Researcher: The target is a bacterial GIY-YIG domain-containing protein: MKSFYAYIMASKRNGTLYVGSTSDLIKRVWEHKNKVIPGFSARYNVHILVYYEVHETYIEAARREKRFKNWCRQWKLNLIEELNPEWRDLYEEICS
The starting binder is a nanobody, numbered sequentially rather than by an antibody scheme: EVQLVESGGGLVQAGGSLRLSCVASGIDLSILAMAWYRQPPGNERDWVATISDKIADYADSVKGRFTVSRDNAKNTLYLQMNSLEPEDTATYYCWDLLRGIWGQGTLVTVSS
How does it sit?

Modeller: Every structure and binding outcome here is computed, not measured. In CDR3, Trp95 and the Leu97 backbone hydrogen-bond to the backbone of target Val54, on a strand. In CDR2, Ile55 rests against target Trp71 and Trp75, Asp57 pairs with target Arg67, and Asp53 lies near the like-charged target Glu82. Framework residues meet target Glu56, Glu60 and Arg67.

Researcher: In the first round, would S52D/L97F/L98F outcompete this design?

Modeller: No, it is predicted to lose. It puts an acid in CDR2 and two aromatic rings where CDR3 meets the target strand. Crowding is possible, but no reliable pose emerges to show it.

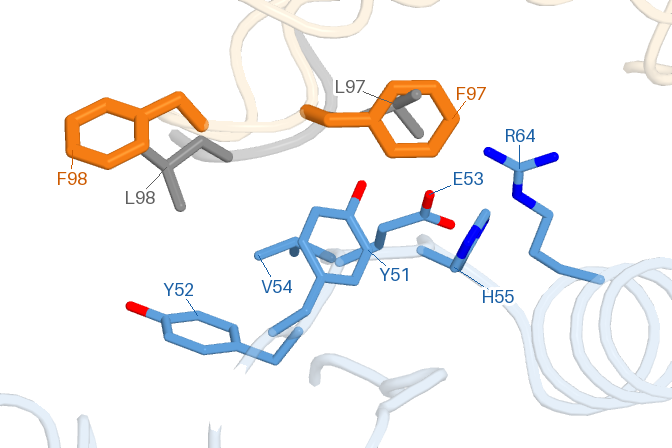
L97F and L98F overlaid on the earlier pose near target Tyr52 and Val54, with old side chains gray, new ones orange and target residues blue. Each close-up shows one of several predicted models, with close polar atoms joined by dashes; a bond that most other predictions lack is treated as absent in the text.

Researcher: Is S52K/I55V/D57Q tighter or looser?

Modeller: Looser, by prediction. Its placement is uncertain, but neutral Gln57 cannot keep the binder's salt bridge to target Arg67, which may contribute.

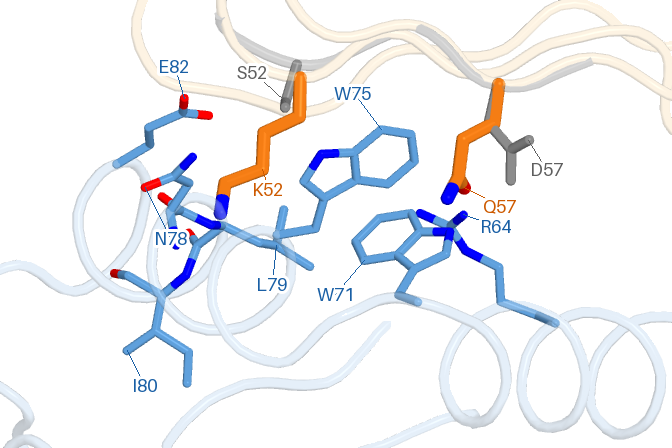
S52K and D57Q overlaid on the earlier pose near target Arg64, Trp71 and Leu79.

Researcher: Is T50R/D53F/Y58L a poorer binder?

Modeller: Yes, it is modelled as poorer, with no dependable pose. It removes the CDR2 acid beside target Glu82, but adds a positive charge near target Arg64, perhaps trading one repulsion for another.

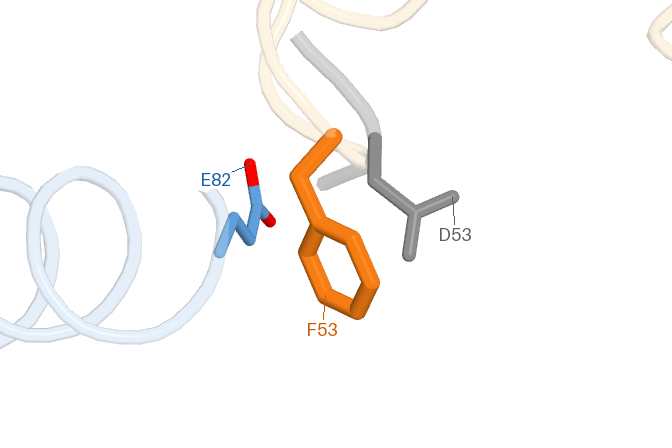
D53F overlaid on the earlier pose beside target Glu82.

Researcher: Would I31L/L97R/L98I beat the starting design?

Modeller: No, it is expected to lose. Binder Leu97 lies against target Glu53, so arginine might seem suitable, yet no convincing complex forms. The contacts leave this unexplained.

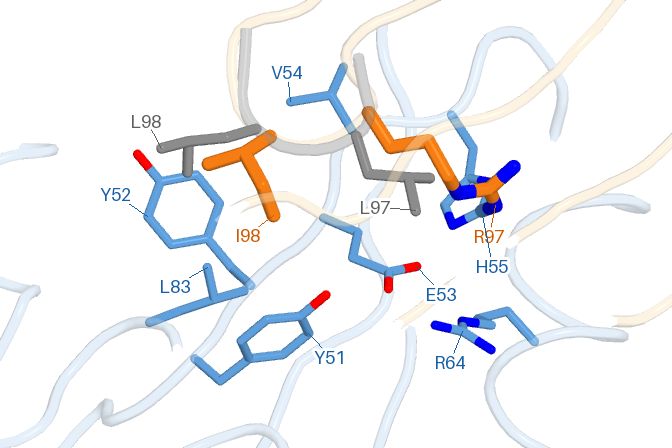
L97R and L98I near target Tyr52, Glu53 and Val54.

Researcher: Does L32V tighten or loosen binding?

Modeller: It tightens predicted binding greatly and becomes the working design. In CDR1, valine only grazes target Leu83, as leucine does, but binder Ile55 gains packing against target Asn78 and Leu79. The shorter side chain may let neighbouring CDR2 settle closer.

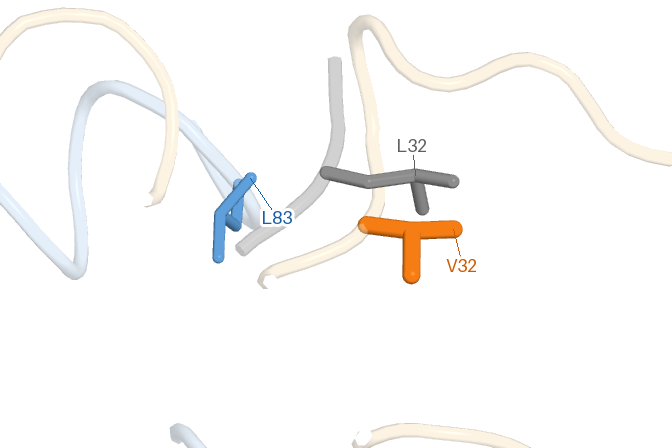
L32V beside target Leu83.

Researcher: Does adding S30R/D57E/L97N make a poorer binder?

Modeller: Yes, far poorer in the prediction. In the working design, Ser30 skims target Leu83, while Asp57 bridges target Arg64 and Arg67 and hydrogen-bonds to target Trp71. Glutamate keeps that charge, and the long arginine might fit badly in CDR1, but without a trustworthy pose no single change can be blamed.

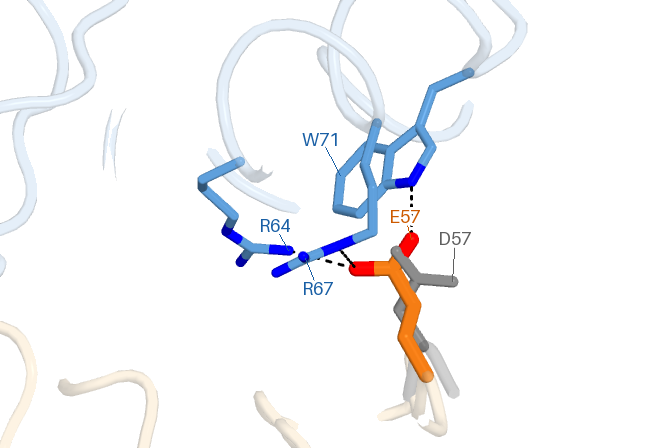
D57E among target Arg64, Arg67 and Trp71.

Researcher: Would A33S/D53G/D57E outcompete the working design?

Modeller: Yes, it is predicted to, and all three changes carry forward. Binder Ser33 adds a hydrogen bond to target Tyr51, which alanine only brushes. Binder Gly53 gives up close contact with target Glu82 but removes the like charge. Binder Glu57 keeps both salt bridges and the bond to target Trp71, and now packs against that ring. Binder Ser52 also switches its hydrogen bond from target Glu82 to Arg64. These changes arrive together, so none earns sole credit.

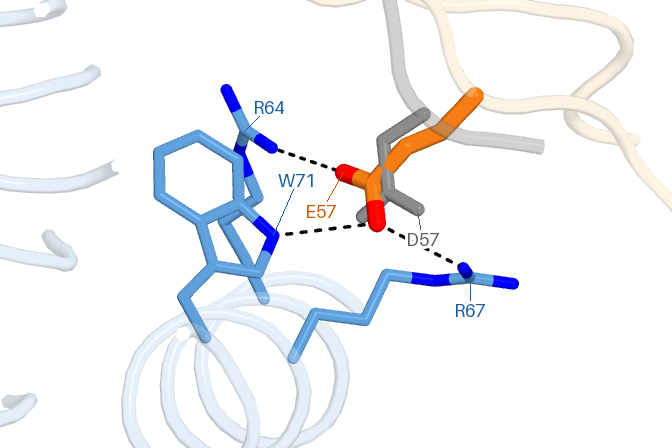
D57E with target Arg64, Arg67 and Trp71.

Researcher: Is S52N/G53D/W95Y tighter or looser?

Modeller: Much looser, by prediction, and it cannot be placed reliably. Binder Trp95 lies along target Val54, His55 and Glu56, and tyrosine may not reproduce that fit or its hydrogen bond. The variant also returns an acid beside target Glu82 and replaces the serine bonded to target Arg64, so several causes are plausible.

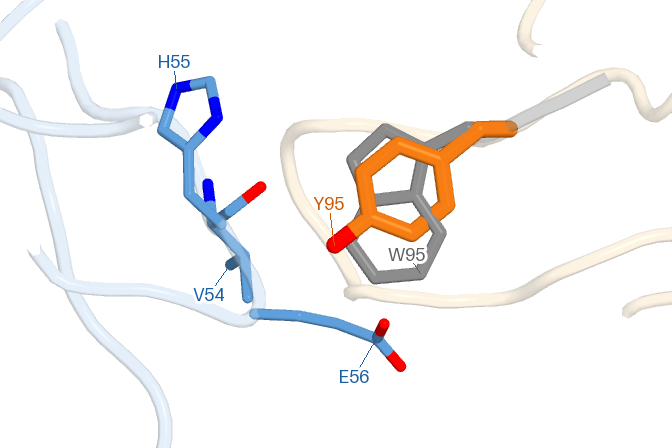
W95Y overlaid on the earlier pose near target Val54, His55 and Glu56.

Researcher: Is V32S/S33L/R99A a poorer binder?

Modeller: Yes, it is computed to be far poorer, with no settled pose. Leucine lacks the hydroxyl with which binder Ser33 can bond to target Tyr51, and may be too bulky there. Binder Val32 and Arg99 touch the target only lightly, though replacing them could matter too.

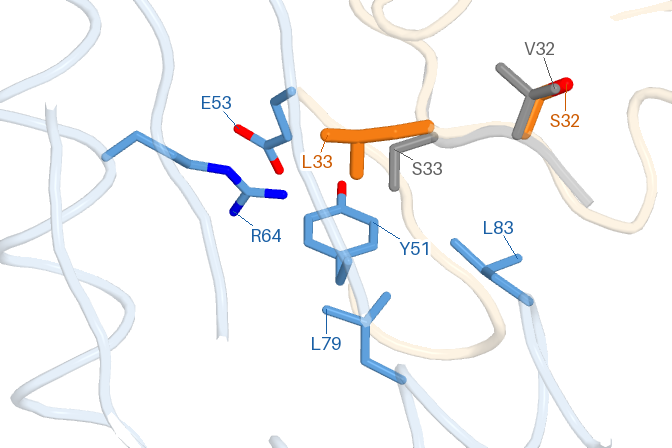
S33L and V32S overlaid on the earlier pose near target Tyr51 and Leu83.

Researcher: Would I31L/K54N/L97T outcompete the working design?

Modeller: Plausibly not; they are predicted to be evenly matched, so the working design stays. Binder Leu31 remains peripheral, and binder Asn54 replaces packing on target Glu82 with a backbone hydrogen bond. Binder Thr97 preserves the backbone pairing with target Val54, which apparently does not require leucine.

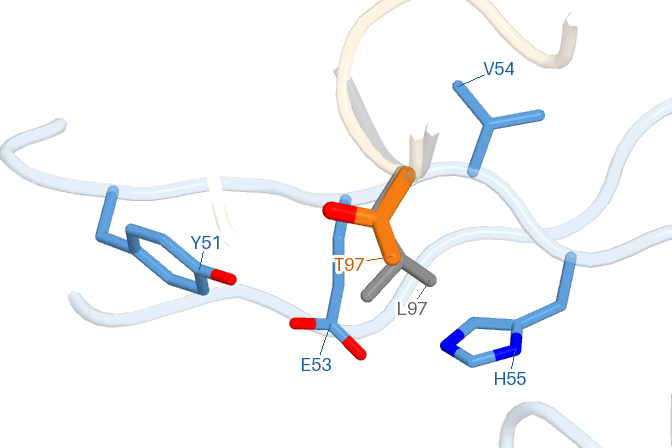
L97T beside target Glu53 and Val54.

Researcher: Does S33I/W95H/L98M bind more tightly or more loosely?

Modeller: Far more loosely in the model, with no credible placement. Again a larger nonpolar residue replaces binder Ser33, while the smaller histidine may cover less of the target strand than tryptophan. Binder Leu98, resting against target Tyr52, changes too, so the causes cannot be separated.

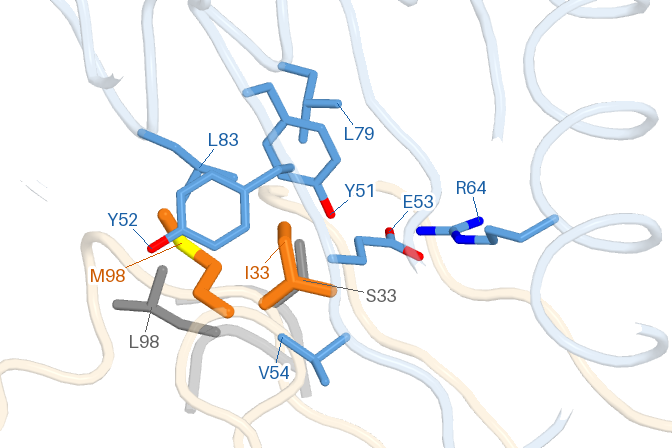
S33I and L98M near target Tyr51, Tyr52 and Glu53.

Researcher: Is I55V/L97N/L98I a poorer binder?

Modeller: No, it is predicted to be better, and becomes the working design. Binder Val55 still rests on target Trp71 and Trp75, and binder Asn97 keeps the strand pairing. Binder Ile98 packs against target Tyr51 and Leu83, whereas leucine meets target Tyr52. In CDR1, Val32 now presses on target Glu82 and Leu83, and Ser33 gains a hydrogen bond to target Glu53, suggesting a snugger fit across both loops. Each of these changes also appears in an earlier losing round, so context seems to matter.

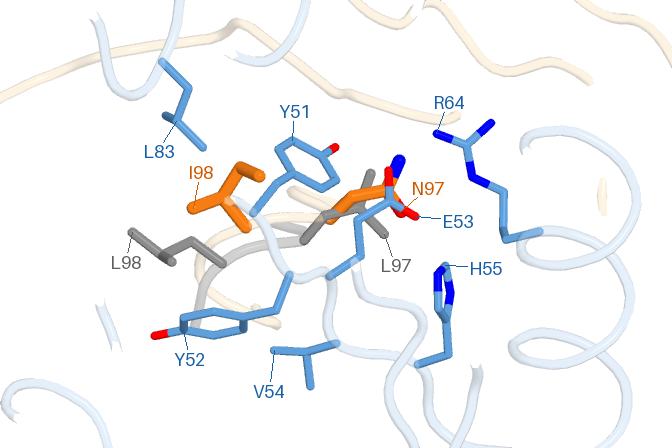
L97N and L98I near target Tyr51, Glu53, Val54 and Leu83.

Researcher: Would V32Y/V55N/N97L beat the working design?

Modeller: No, it is expected to lose heavily. Binder Tyr32 only grazes target Leu83, giving up valine's packing. Binder Asn55 stays against both target tryptophans and adds a bond to the Trp75 backbone, and binder Leu97 keeps the strand pairing. However, binder Ser33 loses its bond to target Glu53, and binder Ser52 loses packing on target Trp71 and Leu79. The large ring may unseat CDR1 and CDR2, though this round does not isolate it.

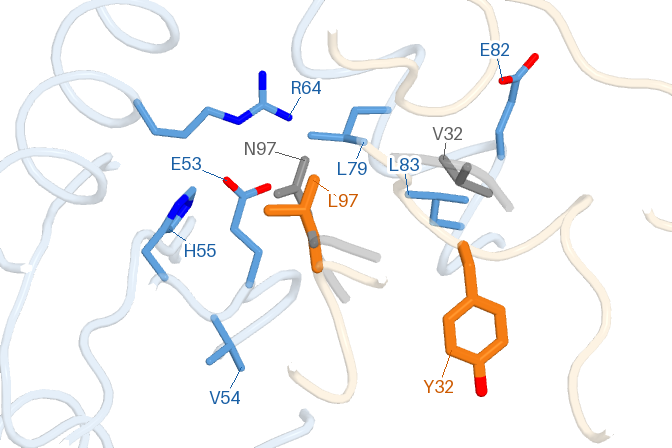
N97L and V32Y near target Glu53, Val54, Glu82 and Leu83.

Researcher: Is G53R/V55I/G100P tighter or looser?

Modeller: Much looser, as modelled, and its pose is unresolved. Arginine might have paired with target Glu82, and isoleucine at binder position 55 is tolerated in earlier designs. Replacing two glycines, one with rigid proline, may instead distort CDR2 and CDR3.

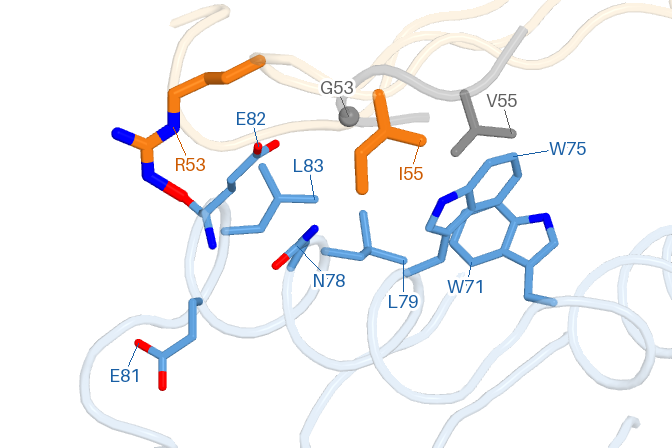
V55I and G53R near target Trp71, Trp75 and Glu82.

Researcher: Is G53E/N97D/I98L a poorer binder?

Modeller: Yes, far poorer by prediction. It places acids near target Glu82 and Glu53, and replaces the isoleucine that meets target Tyr51 and Leu83. Charge repulsion is a reasonable inference, but there is no firm pose to confirm it.

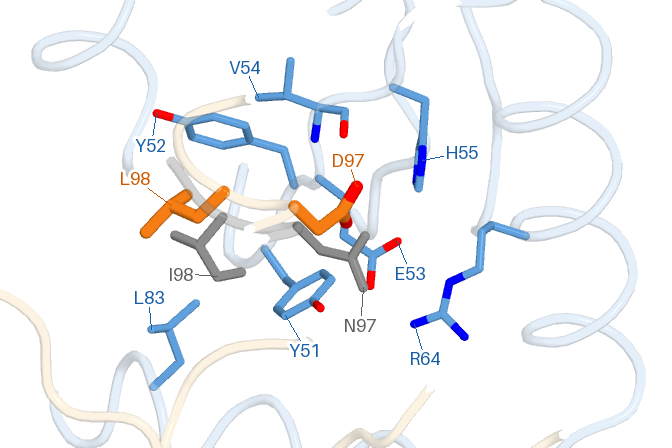
I98L and N97D overlaid on the earlier pose near target Tyr51, Glu53 and Leu83.

Researcher: Would W95F/N97Y/I98T outcompete the working design?

Modeller: No, it is predicted to lose by a wide margin. Binder Phe95 lacks tryptophan's ring NH, loses the hydrogen bond to target Val54 and scarcely reaches it. Binder Thr98 leaves target Tyr51 and Leu83, and CDR1 loses packing and its bond to target Glu53. Binder Tyr97 adds contact with target His55, and binder Lys54 gains a salt bridge to target Glu82, but these apparently cannot compensate.

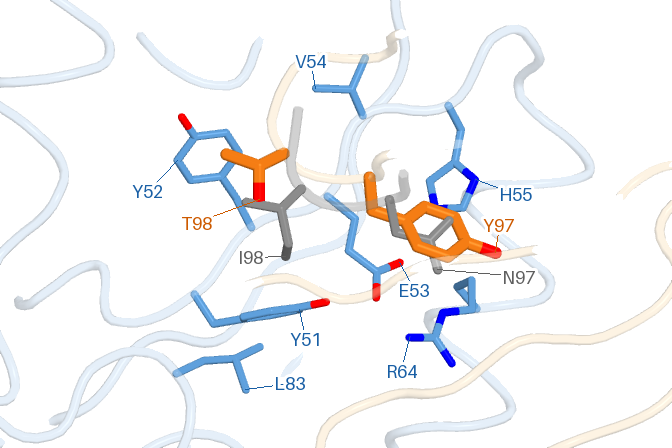
N97Y and I98T near target Tyr51, Val54, His55 and Leu83.

Researcher: Which design comes out best overall?

Modeller: The one carrying L32V/A33S/D53G/I55V/D57E/L97N/L98I, predicted to bind far better than the start: EVQLVESGGGLVQAGGSLRLSCVASGIDLSIVSMAWYRQPPGNERDWVATISGKVAEYADSVKGRFTVSRDNAKNTLYLQMNSLEPEDTATYYCWDNIRGIWGQGTLVTVSS

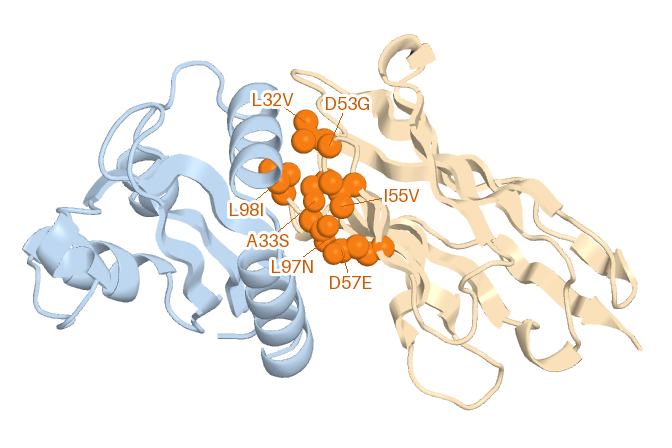
The whole final complex, with the target pale blue, the binder pale orange and side chains that differ from the start as orange spheres.

Researcher: What does this target want from a binder?

Modeller: The predictions favor a CDR3 fastened to the target strand, with Trp95 and the backbone of position 97 bonding to target Val54. Leucine, threonine and asparagine all support that backbone pairing, while nonpolar Ile98 covers target Tyr51 and Leu83. In CDR1, they favor compact Val32, the only change shown to help alone, and a small hydrogen-bonding Ser33 facing target Tyr51 and Glu53.

In CDR2, they favor Ser52, Gly53, a branched nonpolar residue at 55 against target Trp71 and Trp75, and an acid at 57 beside target Arg64 and Arg67. Framework Tyr37, Trp47 and Trp102 add aromatic packing, and framework Arg70 and Asn72 engage target Glu82.

They disfavor bulk at binder positions 32 and 33, smaller rings at 95, and acids at 53 or 97 facing the target's glutamates, though each of these warnings rests on combined changes.